# Mutating a nanobody against a DUF1801 protein

The target was a DUF1801 domain-containing protein from Gammaproteobacteria: MEQITIRIDWKLKSPNNYFLFFNCQTKLIDTFRELHDGKLAFQGNRAIVLNLTEPLPKAPIKQCLELALTYQQRKHLPLLGA

The starting binder was a 124-residue nanobody: QVKLEESGGGLVQAGGSLRLSCAASERLDGERLDAWFRQAPGAEREFVAVIQWDDGSTYYADSVKGRFTISRDNAKVTVYLQMNNLKREDTAVYFCAVVGLFYAGGVLVLEQYWGQGTQVTVSS

Predicted starting complex, target first:
């Protein structure tokens, strides 16, 4: 069973932002976008974009992390079973 | 709950130096970013410096490059901002921030912490 890797990164071009990167070969970001459009910002099929100077949207992020950690058990379900 | 405490601020003459510290109330094991921001009276909080803990990469706002250095201790508890050749425009409240993915009891949590700030005042 392969473990899903989640990484934090930061880019100089947008110094107030940081990024959660997910494996681009999964349906994670596509699912997160469908579940949390309007609540979370995304970059391509790889990242959730967050702003250090704003409150953390804890509930949407918590769900995204839970789905990522349980991806292998959920990957066959529509919207990962959410 | 983790708390961040900034220290090392104070009054200093232009051209002088200060070293700010940001200490976490407990050890934070995991992937994280540590950053310094500052806010002058009537201004928005602005980015100063960031360190990425996994590879030690550092980045700076153009206004402080060559004068400020962000670093961390080997215990991963404290982050520093060494400020040299201070100028009057560096006068601000300095805040540290920590963002990290932390694993607790089989649950992965994203946390975002801010300190309460430490005042730096640069006089002529």
């Amino acid at each position: 069973m392969e473990q899903i890797t989640i990484r934090i990164d930061w880019k100089l071009k947008s110094p107030n932002n940081y990024f959660l990167f997910f494996n681009c070969q999964t349906k994670l970001i596509d699912t997160f976008r469908e579940l949390h459009d309007g609540k979370l910002a995304f970059q391509g099929n790889r990242a959730i974009v967050l702003n250090l100077t704003e409150p953390l949207p804890k509930a949407p992020i918590k769900q995204c992390l839970e789905l990522a950690l349980t991806y292998q058990q959920r990957k066959h379900l529509p919207l990962l079973g959410a | 709950q983790v708390k961040l405490e900034e220290s090392g601020g104070g009054l200093v003459q232009a051209g002088g130096s200060l070293r700010l510290s940001c200490a976490a109330s407990e050890r934070l094991d995991g992937e994280r970013l540590d950053a310094w921001f500052r806010q002058a009276p009537g201004a928005e909080r602005e980015f100063v410096a960031v360190i990425q803990w996994d590879d030690g990469s550092t980045y700076y706002a153009d206004s402080v490059k060559g004068r400020f250095t962000i670093s961390r201790d080997n215990a991963k508890v404290t982050v520093y901002l060494q400020m040299n050749n201070l100028k009057r425009e560096d006068t601000a409240v300095y805040f540290c921030a920590v963002v990290g993915l932390f694993y607790a009891g089989g649950v992965l949590v994203l946390e975002q912490y801010w300190g309460q700030g430490t005042q730096v005042t640069v006089s002529s």

Residues are numbered sequentially along each chain, not by an antibody scheme. The target's site included strand residues (I8, D9, W10, Y18, L20), loops (I6, L52 to L56) and helical side chains (I61, L65, L69). The binder's CDR1 lay near target I8, CDR2 near target W10, and CDR3 across the surface from target L52 to L69.

All structures and binding changes here came from a structure prediction model, and none was measured. Each mutant was built on and compared with the running best, initially the starting design.

## V99→N + V109→I

With V99→N + V109→I, the predicted interaction was severely undermined. In CDR3, N99 kept valine's contacts with target Y18 and L52 and hydrogen-bonded to Y18, but binder Q112 lost its own bond to that tyrosine. Position 109 only grazed target L65 either way. An amide may have suited this greasy patch poorly.

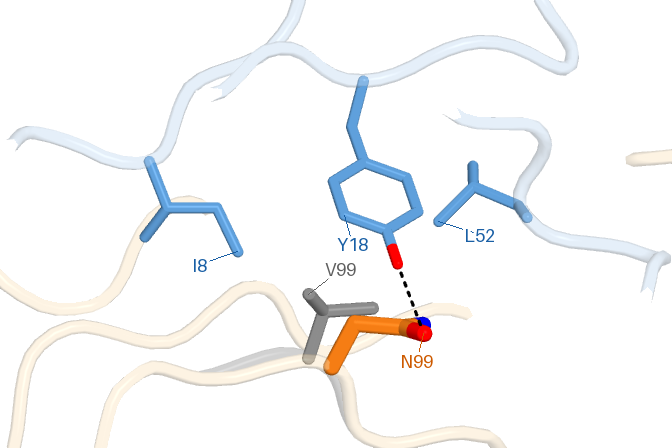
V99→N near target I8, Y18 and L52, with the old side chain gray, the new one orange and target residues blue. Only one of the repeated predictions is pictured each time, with dashes for its possible hydrogen bonds; the text counts only contacts that most of the models share.

## V99→Y + L110→T

Once V99→Y + L110→T was in the sequence, predicted affinity was lower. Y99 added a hydrogen bond to the backbone of target L52. In CDR3, however, L110 had nestled among target Y18, L20, L56 and I61, whereas threonine reached only L56, probably leaving that hydrophobic pocket underfilled.

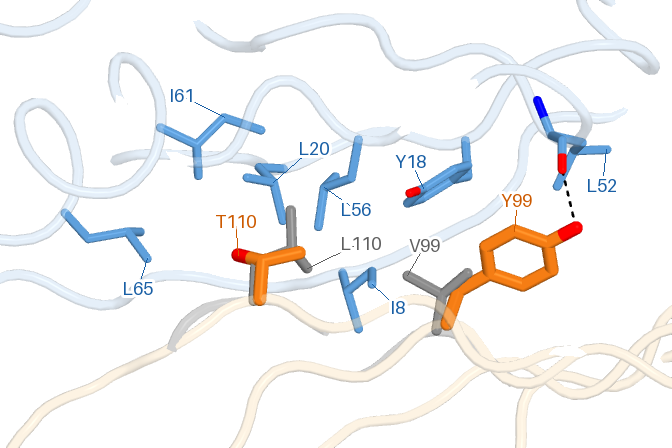
V99→Y + L110→T among target Y18, L20, L52, L56 and I61.

## E31→Q + V99→P + E111→Y

For modelled binding, E31→Q + V99→P + E111→Y was about neutral. In CDR1, Q31 added hydrogen bonds to the backbone of target I6 and I8. Compact, nonpolar P99 kept valine's contacts, and CDR3 position 111 remained peripheral. The starting design stayed the running best.

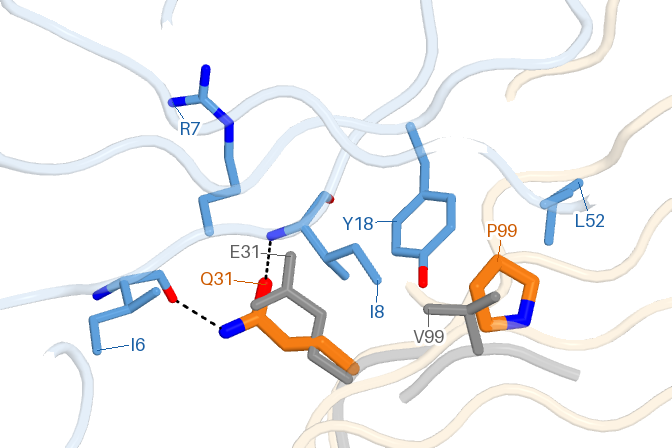
E31→Q + V99→P beside target I6, I8, Y18 and L52.

## V99→L + G100→L

The pair V99→L + G100→L greatly weakened the predicted interaction. L99 traded target L52 for I8 and L56 while keeping Y18, and L100 found no lasting partner. Binder Q112 lost its bond to target Y18. Extra bulk, or the loss of glycine's flexibility, may have distorted CDR3.

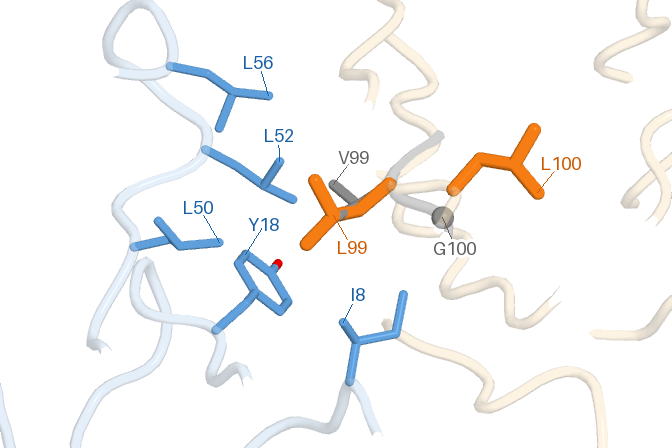
V99→L + G100→L near target I8, Y18, L52 and L56.

## E31→Q + R32→Y

With E31→Q + R32→Y in CDR1, predicted affinity rose. Q31 again hydrogen-bonded to the backbone of target I6 and I8; unlike glutamate, its amide can both donate and accept. Y32 only brushed target I8. Since Q31 had also appeared in a neutral mutant, it could not take sole credit. Both mutations were carried forward into the new running best.

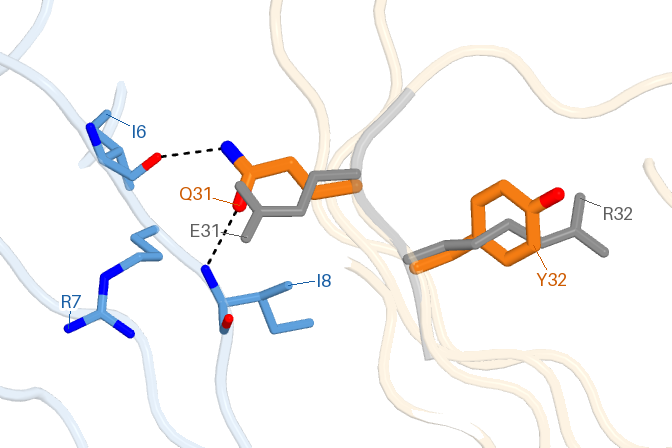
E31→Q + R32→Y beside target I6, R7 and I8.

## Q31→V + W53→V

In the model, Q31→V + W53→V was highly detrimental to binding. V31 touched target R7 and I8, but its side chain could not hydrogen-bond. In CDR2, W53 had covered those residues and bonded to the I8 backbone, whereas valine fell away. Both losses probably loosened the hold on this strand.

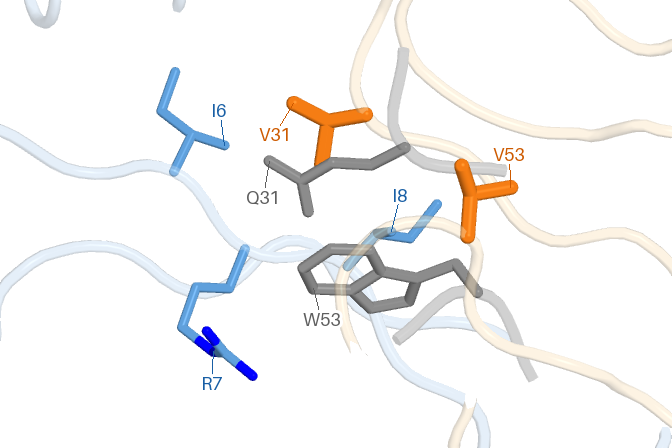
Q31→V + W53→V near target I6, R7 and I8.

## L101→G + Q112→W

After L101→G + Q112→W, the predicted interaction deteriorated sharply, and the binder could not be placed reliably. In CDR3, L101 had rested against target I6, L20 and L65, while Q112 had hydrogen-bonded to target Y18 and the E54 backbone. Glycine presumably left a cavity, and tryptophan may have been too bulky.

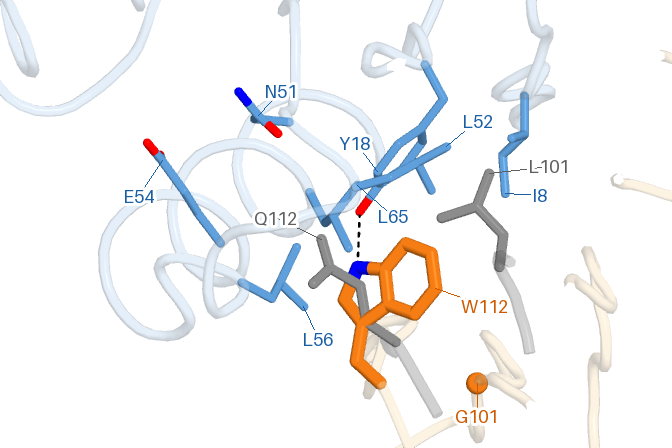
L101→G + Q112→W with target I8, Y18, E54, L56 and L65.

## V50→S + Q52→Y + L110→Y

Predicted affinity was far lower with V50→S + Q52→Y + L110→Y, and the binding geometry became uncertain. In CDR2, V50 and Q52 had flanked target W10, with Q52 also bonding to target D9. Disturbing that pair or crowding the pocket around binder position 110 could have been responsible.

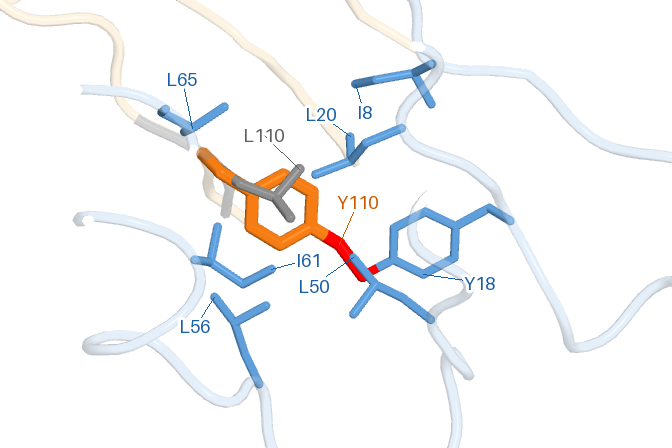
L110→Y among target Y18, L20, L56 and I61.

## Y32→R + L108→N

For predicted binding, Y32→R + L108→N was detrimental. Position 32 stayed marginal. In CDR3, leucine's contact with target L69 gave way to asparagine against target L65, plausibly a poorer match for these nonpolar helical residues, though the reversion at 32 may also have mattered.

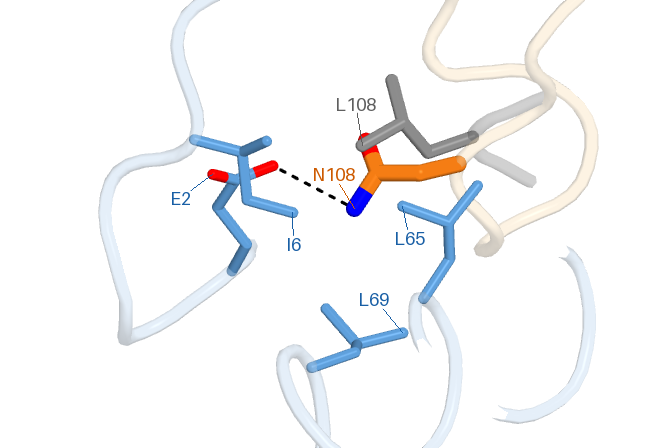
L108→N near target L65 and L69.

## V50→I + L101→D

The modelled interaction weakened with V50→I + L101→D. I50 preserved the contact with target W10, but D101 touched only target I8, abandoning I6, L20 and L65. A carboxylate was probably unwelcome in this hydrophobic cluster.

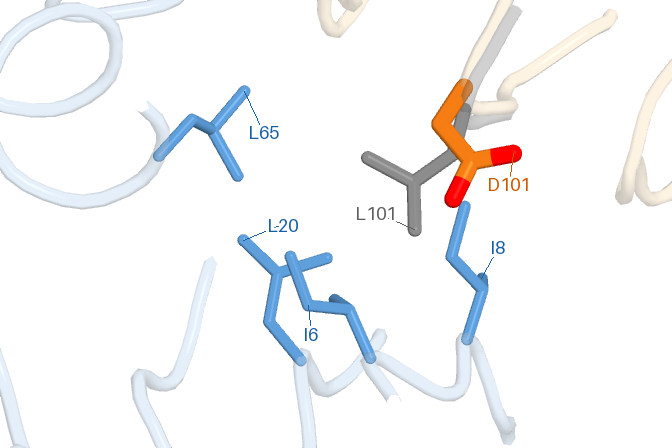
L101→D near target I6, I8, L20 and L65.

## V109→Y + Q112→H

With V109→Y + Q112→H, predicted affinity was essentially unchanged. Histidine reproduced glutamine's hydrogen bonds to target Y18 and the E54 backbone and also touched target L52. Y109, like valine, hardly met the target. The running best stood.

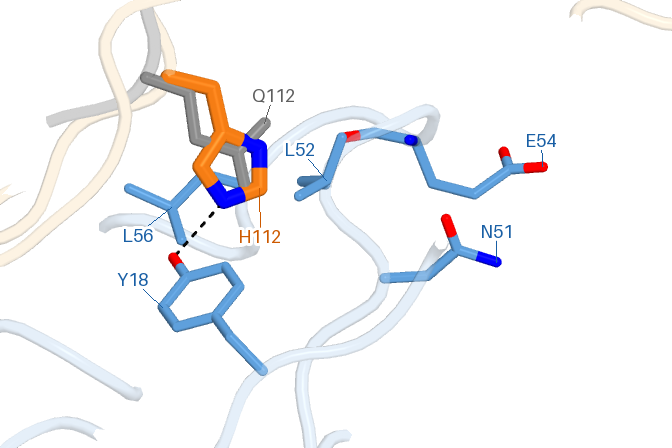
Q112→H beside target Y18, L52, E54 and L56.

## Q31→E + V109→P

Computed binding suffered heavily from Q31→E + V109→P. E31 lost the bonds to the backbone of target I6 and I8. P109 remained peripheral, but its rigidity may have shifted neighbouring binder L108, which left target L69.

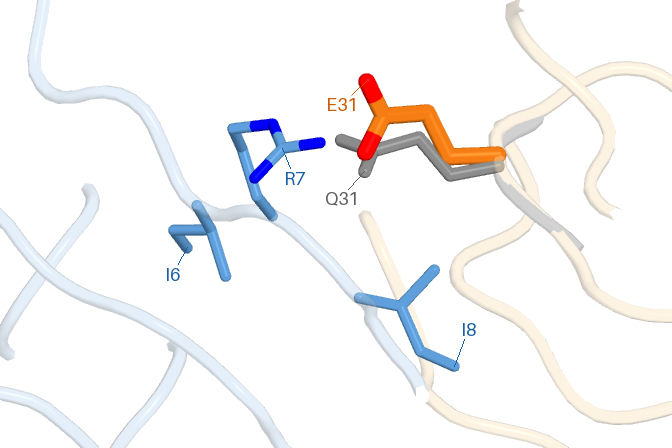
Q31→E beside target I6, R7 and I8.

## L33→Q + L101→F + L110→V

Once L33→Q + L101→F + L110→V was made, the predicted interaction was badly undermined, with no dependable arrangement of the complex. L33 in CDR1 had touched target W10. The CDR3 replacements stayed hydrophobic, so shape may have mattered, but the individual effects could not be separated.

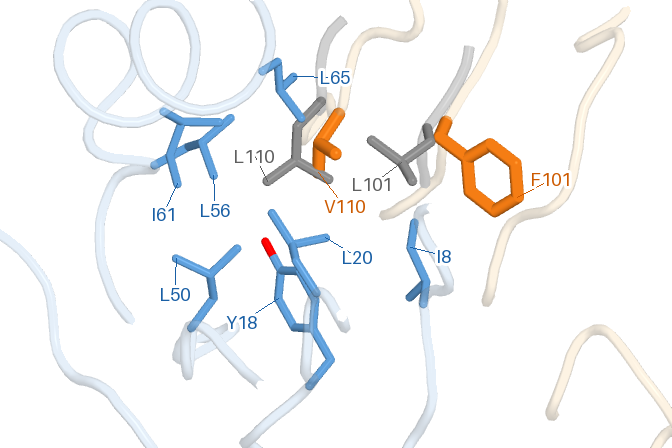
L101→F + L110→V among target Y18, L20, L56, I61 and L65.

## Y59→T + L101→K

Expected affinity fell with Y59→T + L101→K. In CDR2, T59 retained contact with target W10 and L12. K101 bonded to the backbone of target I6 but left L20 and L65, while binder Q31 lost its own I6 bond. As with aspartate, charge seemed a poor substitute for leucine's packing.

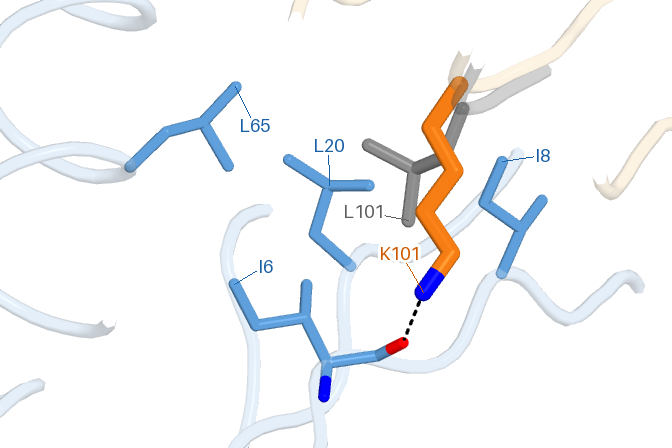
L101→K near target I6, I8, L20 and L65.

## L101→Y + Q112→L

The combination L101→Y + Q112→L was strongly detrimental to predicted binding. Y101 kept leucine's partners and added target R7 and I8, although binder Q31 lost its bond to the I8 backbone. L112 touched only target L52, forfeiting the bonds to Y18 and E54. The added contacts apparently could not compensate.

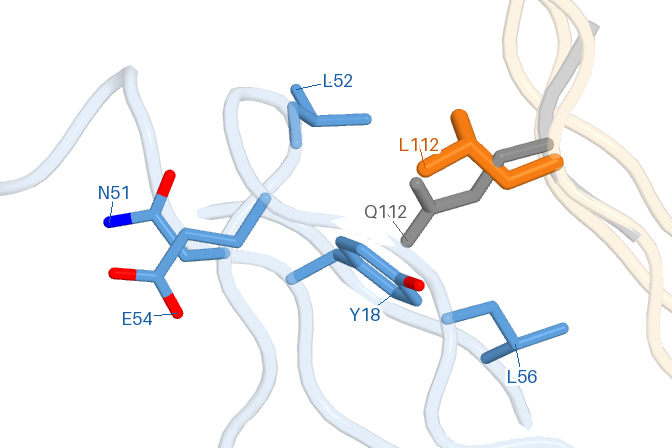
Q112→L near target Y18, L52, E54 and L56.

## Y32→M + L110→M

With Y32→M + L110→M, the modelled interaction was much weaker. M110 kept all of leucine's partners and added target L50, while position 32 stayed marginal. Elsewhere, binder L33, Q52 and L101 lost contacts with target W10, D9 and L20, respectively. The mutated residues' own contacts did not explain the drop.

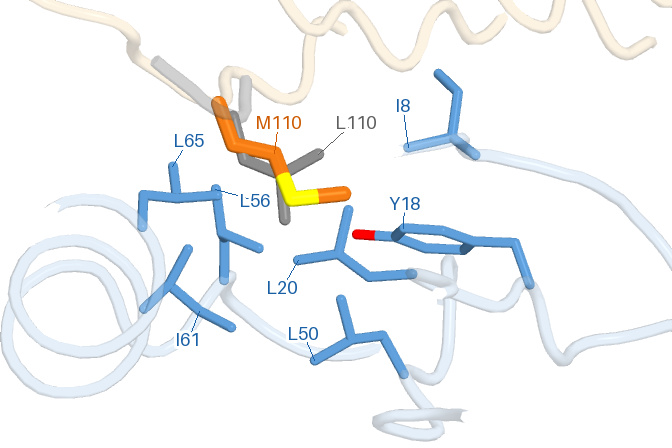
L110→M among target Y18, L20, L50, L56 and I61.

## Q52→N + Y59→H + Q112→Y

Predicted affinity dropped steeply with Q52→N + Y59→H + Q112→Y. The shorter N52 held target D9 but no longer reached W10, while H59 kept tyrosine's contacts. Y112 bonded to the backbone of target E54 and L56 but left Y18, suggesting that backbone bonds alone were insufficient there.

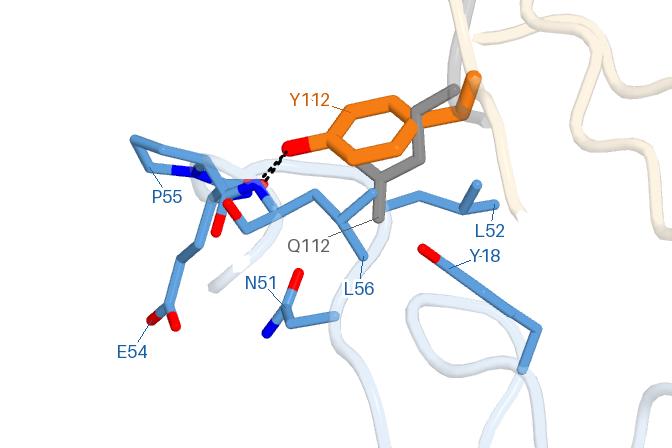
Q112→Y near target Y18, E54, P55 and L56.

## Q52→R + Y103→T + Q112→H

For predicted binding, Q52→R + Y103→T + Q112→H was beneficial. R52 gave up target W10 but formed a salt bridge with target D9. H112 preserved the bonds to target Y18 and E54, and CDR3 position 103 had no persistent contact before or after. Because H112 had appeared in a neutral mutant, the salt bridge was the likeliest contributor, though it was never isolated. All three mutations were carried forward.

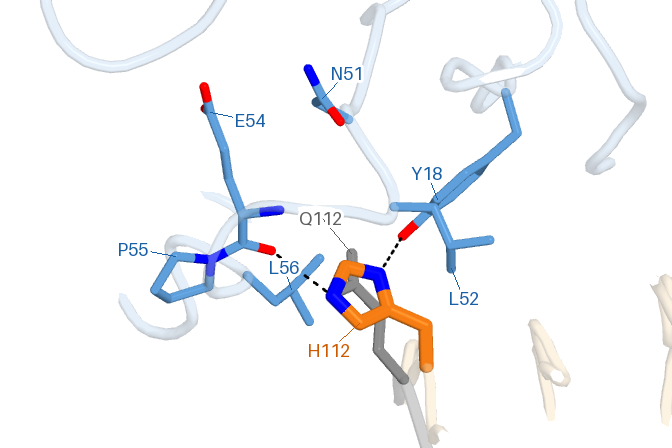
Q112→H beside target Y18, L52, E54 and L56.

## Q31→E + R52→Q + H112→R

After Q31→E + R52→Q + H112→R, the predicted interaction was far weaker. E31 gained a salt bridge with target R7 but lost the bond to the I6 backbone. Q52 reduced the salt bridge with target D9 to a hydrogen bond, and R112 bonded to the backbone of target L52 and E54 but left Y18. The new charge pair seemingly could not offset these losses.

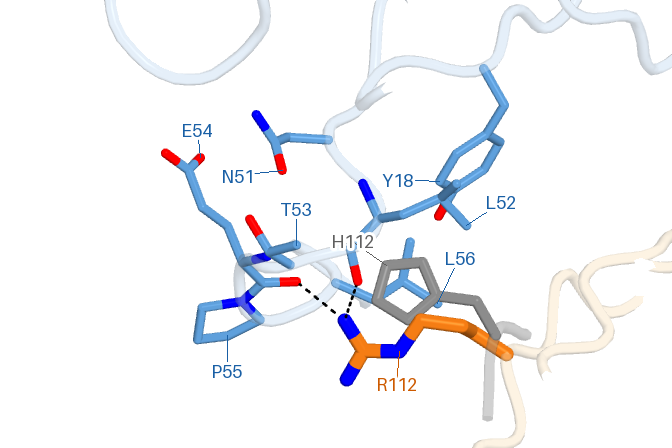
H112→R near target Y18, L52, E54 and L56.

## What the predictions favored

The best design overall carried E31→Q + R32→Y + Q52→R + Y103→T + Q112→H: QVKLEESGGGLVQAGGSLRLSCAASERLDGQYLDAWFRQAPGAEREFVAVIRWDDGSTYYADSVKGRFTISRDNAKVTVYLQMNNLKREDTAVYFCAVVGLFTAGGVLVLEHYWGQGTQVTVSS

Its interface was modelled with confidence, and its predicted binding was far better than the starting design's.

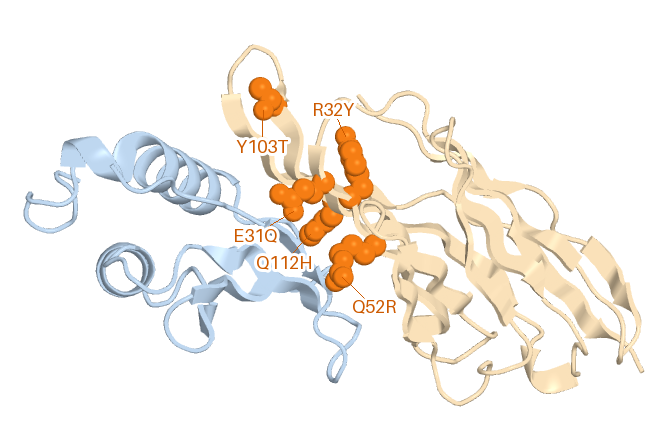
The final complex, with the target pale blue, the binder pale orange and side chains that differ from the start as orange spheres.

The predictions favored a hydrophobic core in CDR3: binder L101 against target I6, L20 and L65, L108 against target L65 and L69, and L110 against target Y18, L56 and I61. A compact nonpolar residue suited binder position 99. Binder L33, F47 and V50 surrounded target W10, while framework F37 and W114 covered target L52.

Around that core, the predictions favored matched polar groups: binder Q31 for the backbone of target I6 and I8, R52 for target D9, and histidine or glutamine at 112 to reach both target Y18 and the E54 backbone.

Since mutations always came in groups, the cautions were inferences too. The predictions argued against replacing the core leucines, whether with charged, polar or differently shaped hydrophobic residues, against enlarging G100 or shrinking W53, and against any residue at binder position 112 that abandoned target Y18.